Mutating an antibody Fv against a Dyadobacter DUF1579 protein

The surface covered by this antibody Fv lay across several strands and adjoining loops of a DUF1579 domain-containing protein from Dyadobacter. It mixed nonpolar side chains with acidic and basic ones. All structures and binding effects described here were computed, and none was measured.

Target sequence: MEKTPELHLLNRLAGKWKTTGKLGKEATTNNIEGTDTYEWIPGGFFLLHTVDVIMDGERKQSIEVIGYDLLSGTYPMHFYDDIGESGGMSGSFDGDKWTISSPEMRFHGAFTQNDQVLSGTWERYVGSSWRYLMDIRLEKMQ

Starting Fv: VH: QVQLVQSGAEVKKPGASVKVSCKASGYSVFFFVMHWVRQAPGQGLEWMGYIEFLDGEAKYNEKFKGKATMTSDTSASTAYMELSSLRSDDTAVYYCARAHGLDTGTFAYWGQGTTVTVSS VL: DIVMTQSPSTLSASVGDRVTITCKASQSISTKLAWYQQKPGKAPKLLISDASTLQSGVPSRFSGSGSGTEFTLTISSLQPDDFATYFCQQAYSSTLTFGQGTKLEIK

This is the structural model for those sequences.
Amino acid sequence: MEKTPELHLLNRLAGKWKTTGKLGKEATTNNIEGTDTYEWIPGGFFLLHTVDVIMDGERKQSIEVIGYDLLSGTYPMHFYDDIGESGGMSGSFDGDKWTISSPEMRFHGAFTQNDQVLSGTWERYVGSSWRYLMDIRLEKMQ
Amino acid sequence: QVQLVQSGAEVKKPGASVKVSCKASGYSVFFFVMHWVRQAPGQGLEWMGYIEFLDGEAKYNEKFKGKATMTSDTSASTAYMELSSLRSDDTAVYYCARAHGLDTGTFAYWGQGTTVTVSS
Amino acid sequence: DIVMTQSPSTLSASVGDRVTITCKASQSISTKLAWYQQKPGKAPKLLISDASTLQSGVPSRFSGSGSGTEFTLTISSLQPDDFATYFCQQAYSSTLTFGQGTKLEIK
Repeated sequence: MEKTPELHLLNRLAGKWKTTGKLGKEATTNNIEGTDTYEWIPGGFFLLHTVDVIMDGERKQSIEVIGYDLLSGTYPMHFYDDIGESGGMSGSFDGDKWTISSPEMRFHGAFTQNDQVLSGTWERYVGSSWRYLMDIRLEKMQ
Repeated sequence: QVQLVQSGAEVKKPGASVKVSCKASGYSVFFFVMHWVRQAPGQGLEWMGYIEFLDGEAKYNEKFKGKATMTSDTSASTAYMELSSLRSDDTAVYYCARAHGLDTGTFAYWGQGTTVTVSS
Repeated sequence: DIVMTQSPSTLSASVGDRVTITCKASQSISTKLAWYQQKPGKAPKLLISDASTLQSGVPSRFSGSGSGTEFTLTISSLQPDDFATYFCQQAYSSTLTFGQGTKLEIK
């Protein structure tokens, strides 16, 4: 399997990031803190994303494996969490925009500051509408 | 481990009200709504609606509007369902339930059920 | 509301039998169909989501199929632990509805 230019776009995510954010629209201060780490799996075809954050006082740890699908032109994502749940999502790039989609959750984000900041909003699909969930900000660490 | 723990059984007279609680643990309640499902004796399952922890907004099955009031206390990770003007046909087991992962309409996690008995 | 109709309402069978339970929707629900098992005094247990996706920890003798308006739950070789009531449920519309249930009894 040959590595494509679109697969290499995942390098924009690679590295360790300091994560902050606000869970819920009533939050006035950050109540999400931790790290998001993206590392290439040996071979360079898949990116391993490790989440280690505290959200409103509760620790969340999960992993996600991200690749590239040539047929769809999107980035399939499979996550496995700390409560035994798993599922699939799909990422896409549009310039500096990074969007993650699934039937139940979606992320609209953008890279800024020469890819040193990734920030955006997660929404959840409930009762036939998309509803605000949280704002996230990732800052690349040294 | 996801757990949903409900308040204990209730015996009420017609015309009274009852408030059932469902305490969630093992996950962040902000990510999920809490559904309520009832089961009358010897009968099938009926979806009653859900409560949203993020904004306290409820959605009801039209059948239960005016009968049920769903609320939440996010700081306690607890959902509540109150039934008003109880009648004998409100006798049922009431379950809270949470959907599986990204599938918001299928219930992987259930409380143990709260039996509400309405008798004269 | 989408009406979910199960058949049969009661099914008698012996250990080792292959059993099939059907569920019909009053309109197309695509593949948005779940199956639950419920034993007396217990909460329902999710067996199958999205018509055919077997949940973790559910024995492989359980399978689901169908799309649109007709769905089936099959138990390939009935075990003593399988005697219970089974419900289908559509997750297609904003108002969720269950079938009436199928009681699977020992013959």

Numbering ran sequentially along each chain, with antibody residues marked VH or VL. Each round mutated the reference, meaning the best design so far, and was judged against it. The starting Fv was the first reference.

Round 1 tested VH Phe31Val + Arg98Lys. Phe31 rested against target Met55, Leu133 and Met134, with a backbone hydrogen bond to target Arg124, while Arg98 formed a salt bridge with target Glu85. The pair was expected to reduce affinity. The variant could not be placed reliably on the target, so its contacts were unknown. Valine may have been too short to fill the nonpolar patch, although the lysine could also have contributed.

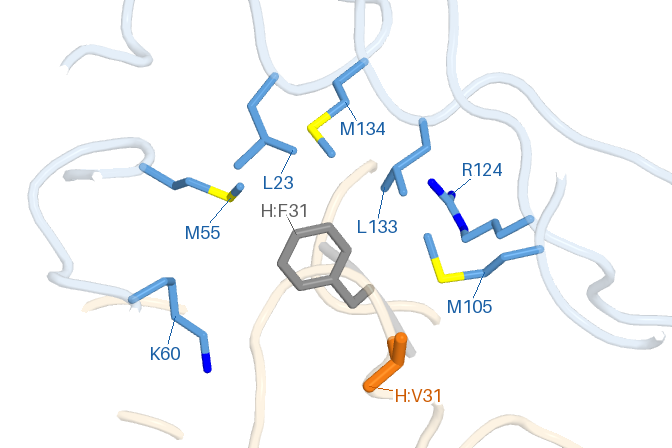
VH Phe31Val, with the old side chain gray, the new one orange and target residues blue, including Met55, Leu133 and Met134. Dashes in these pictures mark polar contacts in a single prediction; the text counts only contacts that most of the models share.

Round 2 made VH Phe31Tyr + Tyr109His, changing the same phenylalanine along with a tyrosine that hydrogen-bonded to target Glu85. Affinity was expected to fall. No dependable model of the complex emerged. A hydroxyl is costly to bury among nonpolar side chains, and the shorter histidine might not have reached the glutamate.

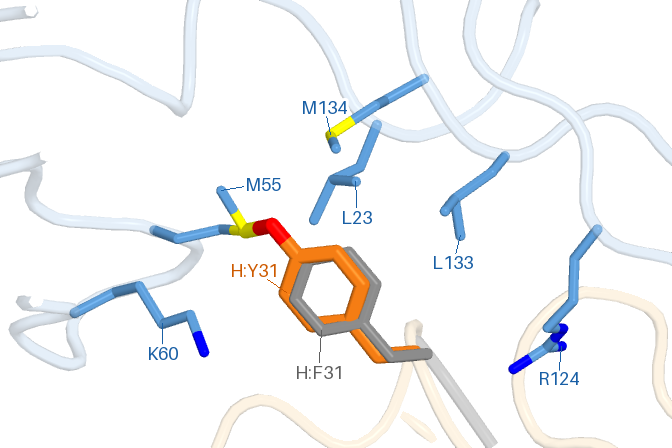
VH Phe31Tyr beside target Met55, Leu133 and Met134.

In round 3, VH Gly26Arg + Asp55Ser replaced a glycine that grazed target Ile83 and an aspartate paired with target Arg131. These mutations were expected to reduce affinity, and the binding geometry was left uncertain. Serine cannot form a salt bridge, and replacing glycine restricts a loop's backbone, so either might have been responsible.

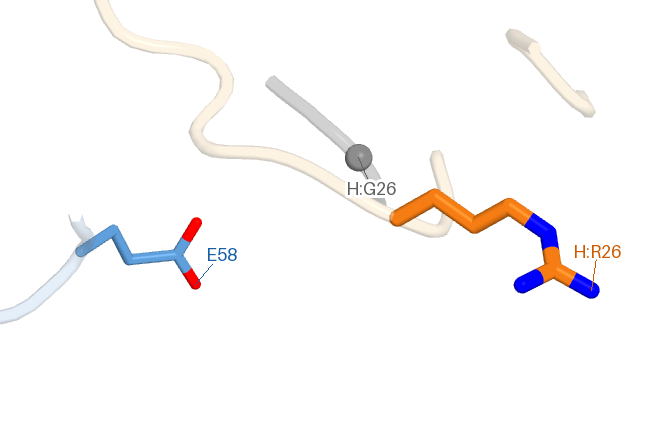
VH Gly26Arg shown with target Glu58.

Round 4 combined VH Phe30Lys + Asp103Gly. Phe30 lay against target Leu23 and Asp56 and bonded through its backbone to target Arg124, while Asp103 only brushed target Glu104. Expected affinity stayed about the same, and the reference was kept. VH Lys30 retained the packing and formed a salt bridge with target Asp56, but lacked the backbone bond. Elsewhere, VH Ser28 gained a hydrogen bond to target Glu58, and VH Leu102 lost its packing against target Glu104. Gains and losses may have cancelled.

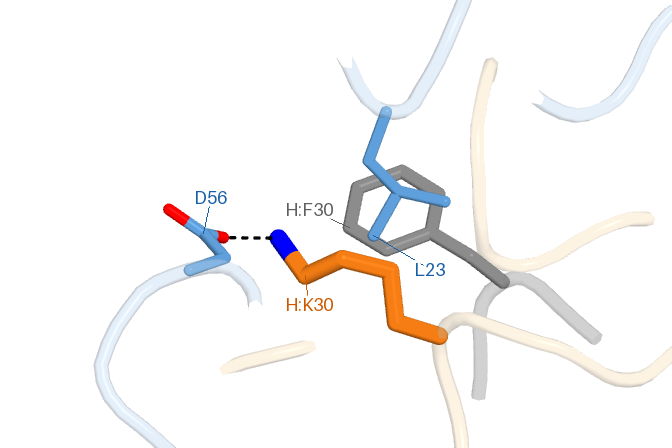
VH Phe30Lys next to target Leu23 and Asp56.

Round 5 introduced VH Gly26Arg + Leu54Tyr, at the glycine near target Ile83 and a leucine that leaned on target Leu133. The expected result was reduced affinity, with no trustworthy structure to explain it. The aromatic ring may have been too bulky, but Gly26Arg had also been present in round 3 and remained a suspect.

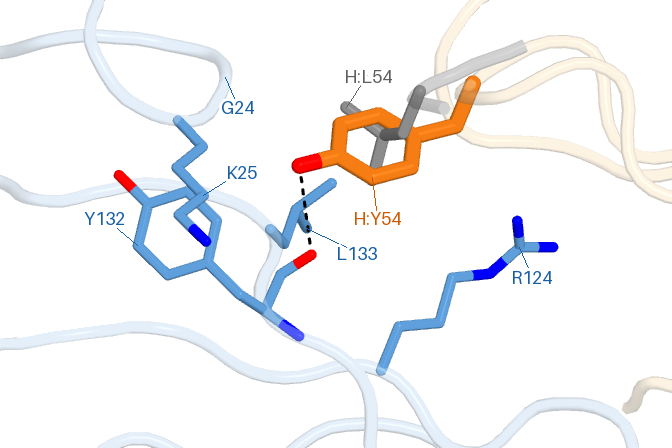
VH Leu54Tyr among target Gly24, Arg124 and Leu133.

Round 6 tried VH Tyr50Leu + Ala99Leu. Tyr50 touched target Val126 and hydrogen-bonded to the backbone of target Gly127, whereas Ala99 had no consistent target partner. Together they were expected to reduce affinity. The complex could not be modelled with confidence. Leucine lacks the tyrosine hydroxyl, and extra bulk at VH position 99 might have disturbed the base of CDR-H3, the third VH binding loop.

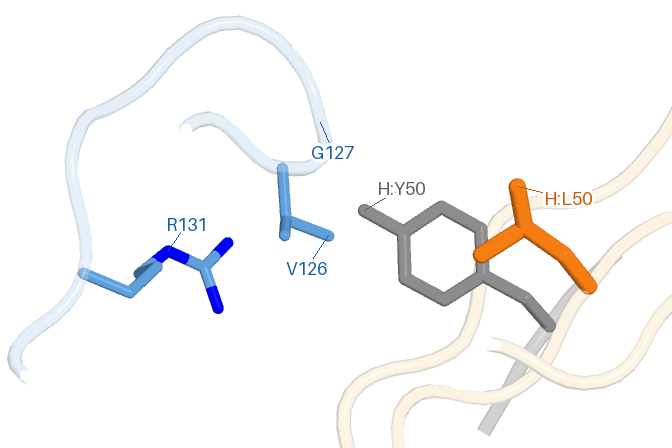
VH Tyr50Leu with target Val126, Gly127 and Arg131.

Round 7 paired VH Phe31Leu + Asp103Gly, altering the ring on target Met55, Leu133 and Met134 and the aspartate near target Glu104. Affinity was expected to change little, so neither was carried forward. VH Leu31 contacted target Leu23 and Met55. The backbone bonds from VH positions 30 and 31 to target Arg124 disappeared, as did the salt bridge from VH Asp55 to target Arg131. The contacts did not explain why these losses cost so little, though leucine preserved the site's nonpolar character.

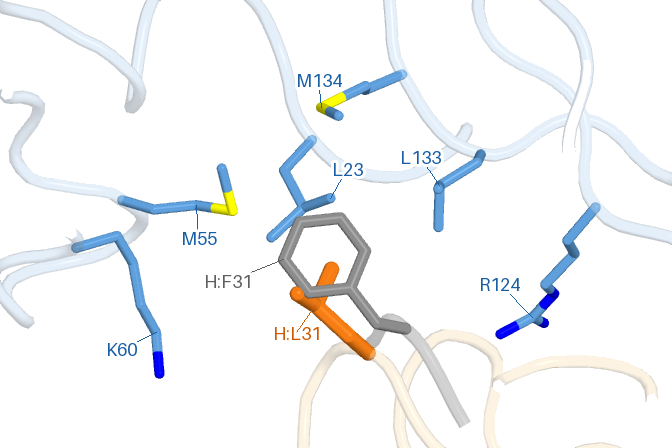
VH Phe31Leu beside target Leu23, Met55 and Leu133.

In round 8 the mutations were VH Phe32Trp + Leu102Lys. Phe32 made glancing contact with target Glu85 and Arg124, and Leu102 sat against target Phe79, Glu104 and Met105. This variant was expected to have reduced affinity, and its placement was unresolved. Despite the nearby glutamate, a charge probably suited the phenylalanine and methionine poorly. Crowding by tryptophan was also possible.

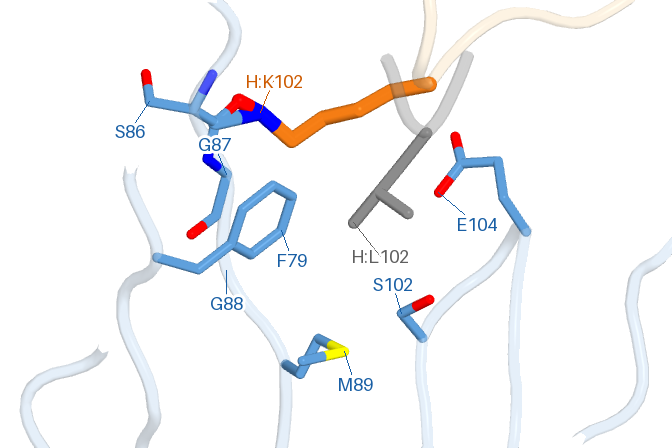
VH Leu102Lys near target Phe79, Met89 and Glu104.

Round 9 examined VH Tyr27Asn + Leu54Phe. Tyr27 skimmed target Glu58 and Ile83, and Leu54 met target Leu133. A reduction in affinity was expected, without a reliable bound structure. Both aromatic replacements of VH Leu54 had now fared poorly, which suggested limited room, although neither was tested alone.

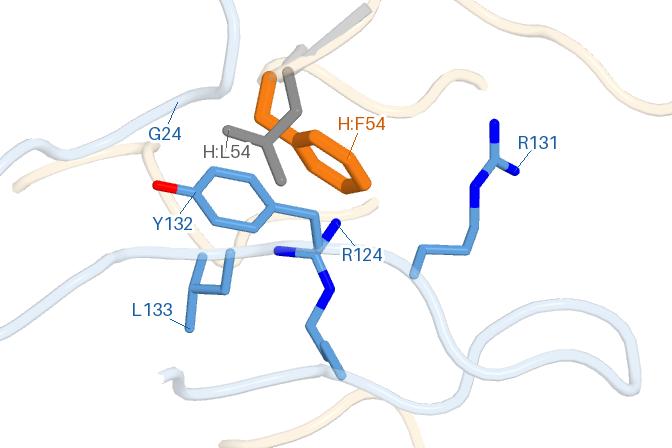
VH Leu54Phe, overlaid on the earlier design's pose, with target Gly24, Arg124 and Leu133.

Round 10 tested VH Phe30Arg + Glu52Asp. Phe30 contacted target Leu23, Asp56 and Arg124, and Glu52 formed salt bridges with target Arg124 and Arg131. The pair was expected to enhance affinity greatly, and the variant became the reference. VH Arg30 kept the packing and added a salt bridge to target Asp56, while VH Asp52 held both arginines. VH Phe31 gained contact with target Leu23, VH Leu54 with target Arg124, and the VH Leu102 backbone bonded to target Glu104. The VH Phe31 backbone bond and the VH Arg98 salt bridge were lost.

Arginine offers a nonpolar stem and a charged tip, a plausible match for neighboring leucine and aspartate. Yet lysine had made the same bridge in round 4 without net benefit. Arginine's shape or a closer fit allowed by the shorter VH Asp52 may therefore have mattered, but their effects could not be separated.

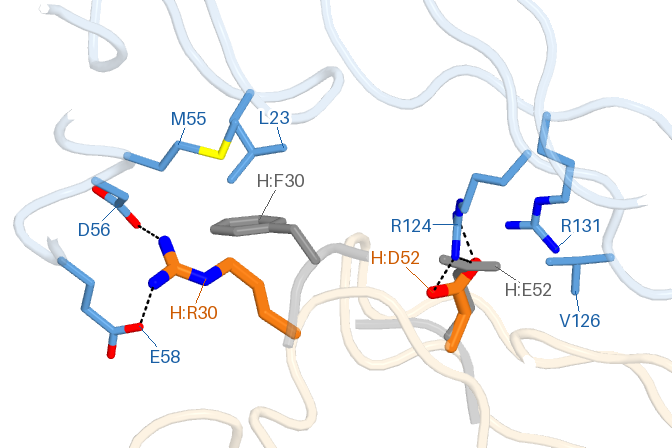
VH Phe30Arg + Glu52Asp with target Leu23, Asp56, Arg124 and Arg131.

Round 11 made VH Leu54Ile + VL Ser93Ala. The leucine now nestled among target Leu23, Gly24, Arg124 and Leu133, and the serine lightly touched target Ser128. These changes were expected to reduce affinity. VH Ile54 kept the same neighbors, while VL Ala93 made no lasting contact. VH Tyr50 lost its packing against target Gly127, and VH Leu102 lost both packing and hydrogen bonding to target Glu104. Isoleucine branches closer to the backbone and may have shifted the fit, though the VL mutation could not be excluded.

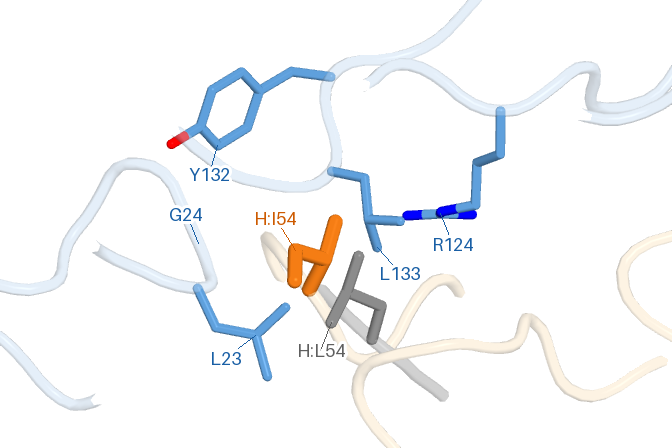
VH Leu54Ile among target Leu23, Gly24, Arg124 and Leu133.

Round 12 brought VH Phe31Met + Tyr50Asn. In this reference, Phe31 touched target Leu23, Met55 and Leu133, while Tyr50 covered target Val126 and Gly127 and hydrogen-bonded to target Arg131. No appreciable change in affinity was expected, and the reference stood. VH Met31 kept the same partners, consistent with a need for a sizeable nonpolar side chain. VH Asn50 lost steady contact with the target, perhaps offset by the restored bridge between VH Arg98 and target Glu85. The tyrosine thus appeared dispensable here, so its loss alone was a doubtful explanation for round 6.

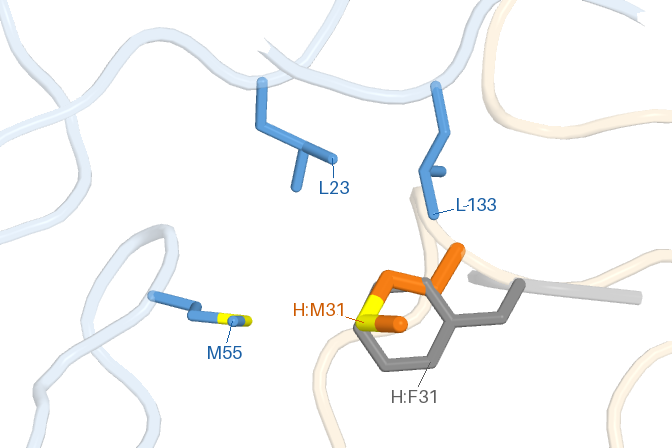
VH Phe31Met beside target Leu23, Met55 and Leu133.

In round 13, VH Ser28Ile + Gly101Leu replaced a serine at the edge of target Glu58 and Lys60 and a glycine that just reached target Glu104. A large enhancement of affinity was expected, and both mutations entered the reference. The Fv shifted on the target. VH Ile28 packed against target Met55, Glu58 and Lys60, while VH Leu101 met target Phe79 and Met105 and made a backbone hydrogen bond to target Glu85. VH Arg30 bonded to the backbone of target Leu23, and VH Phe31 regained its bond to target Arg124, although VH Leu102 lost its hold on target Glu104. The larger side chains probably buried more nonpolar surface, but the share due to each was unknown.

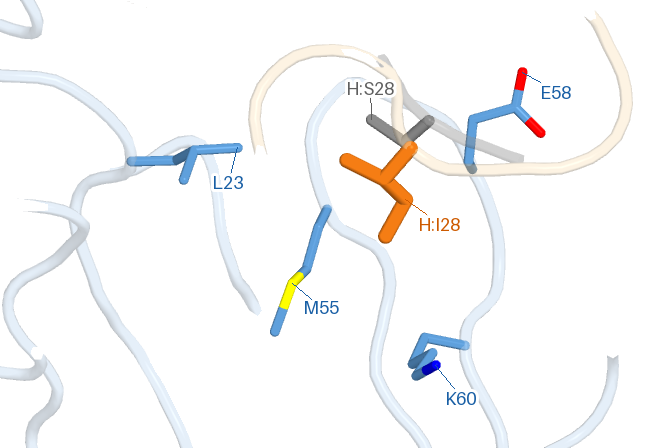
VH Ser28Ile with target Met55, Glu58 and Lys60, the old binder superimposed on the new pose.

Round 14 combined VH Phe32His + VL Thr31Ser. The phenylalanine only grazed target Arg124, and the threonine had no persistent target contact. Expected affinity was essentially unchanged, and neither mutation was kept. The new residues engaged as little as the old ones, which may explain the tolerance, although VH Val2 and His100 lost packing against target Ile83 and Glu85, respectively.

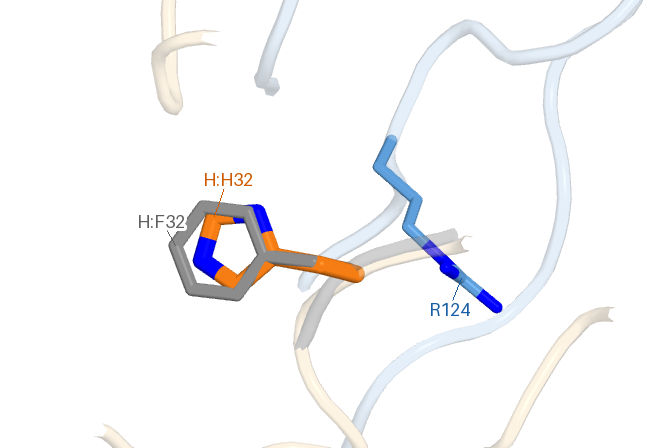
VH Phe32His next to target Arg124.

Round 15 tested VH Asp103Gly + Thr104Gly. Asp103 now sat close to the like charge of target Glu104, which Thr104 engaged through packing and hydrogen bonds. The pair was expected to enhance affinity and was carried forward. Both glycines made only slight contact with that glutamate, and VH Leu102 settled against it again. Relief of charge repulsion, or a more pliable loop, may have outweighed the lost bonds. Asp103Gly had brought no net gain in rounds 4 and 7, so any benefit from it seemed to depend on the pose or accompanying mutations.

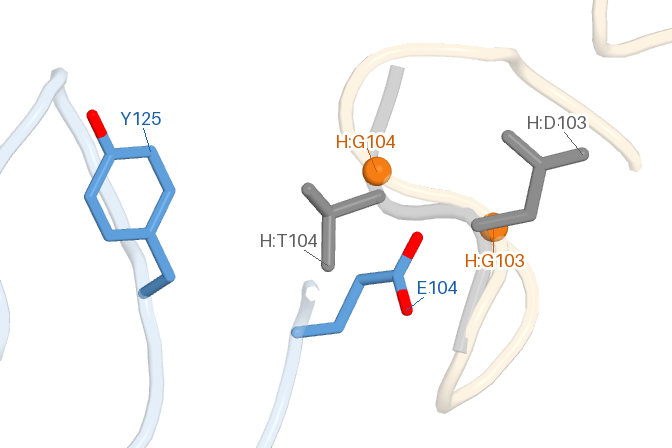
VH Asp103Gly + Thr104Gly near target Glu104 and Tyr125.

This variant was the best overall. It carried VH Ser28Ile + Phe30Arg + Glu52Asp + Gly101Leu + Asp103Gly + Thr104Gly, a set expected to enhance affinity greatly over the start.

Final Fv: VH: QVQLVQSGAEVKKPGASVKVSCKASGYIVRFFVMHWVRQAPGQGLEWMGYIDFLDGEAKYNEKFKGKATMTSDTSASTAYMELSSLRSDDTAVYYCARAHLLGGGTFAYWGQGTTVTVSS VL: DIVMTQSPSTLSASVGDRVTITCKASQSISTKLAWYQQKPGKAPKLLISDASTLQSGVPSRFSGSGSGTEFTLTISSLQPDDFATYFCQQAYSSTLTFGQGTKLEIK

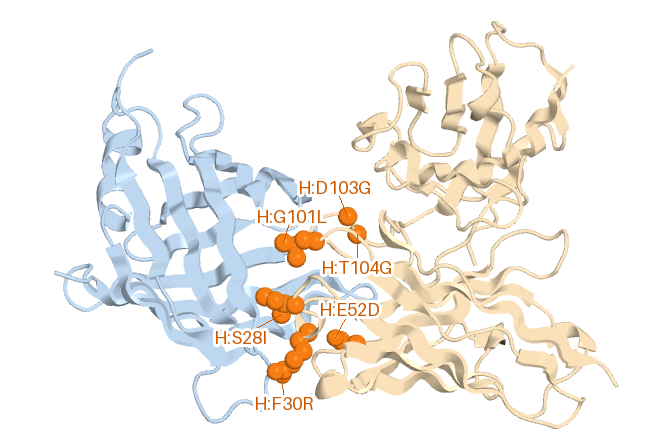
The whole final complex, with the target pale blue, the binder pale orange and side chains differing from the start as orange spheres.

VH carried the confidently modelled final interface. The predictions favored nonpolar side chains in two areas: VH Ile28, Phe31 and Leu54 around target Leu23, Met55 and Leu133, and VH Leu101 and Leu102 on target Phe79 and Met105. Leucine and methionine also appeared tolerable at VH position 31. Around these patches, the favored design matched charges, with VH Arg30 facing target Glu26 and Asp56, VH Asp52 facing target Arg124 and Arg131, and VH Asp55 also pairing with the latter. VH Arg98, His100 and Tyr109 surrounded target Glu85, and glycines were preferred together at VH positions 103 and 104.

The predictions disfavored variants with valine or tyrosine at VH position 31, an aromatic residue or isoleucine at 54, serine at 55, lysine at 102, or added bulk at 26 or 99. Because every mutation came with a partner, each of these cautions remained an inference from a pair.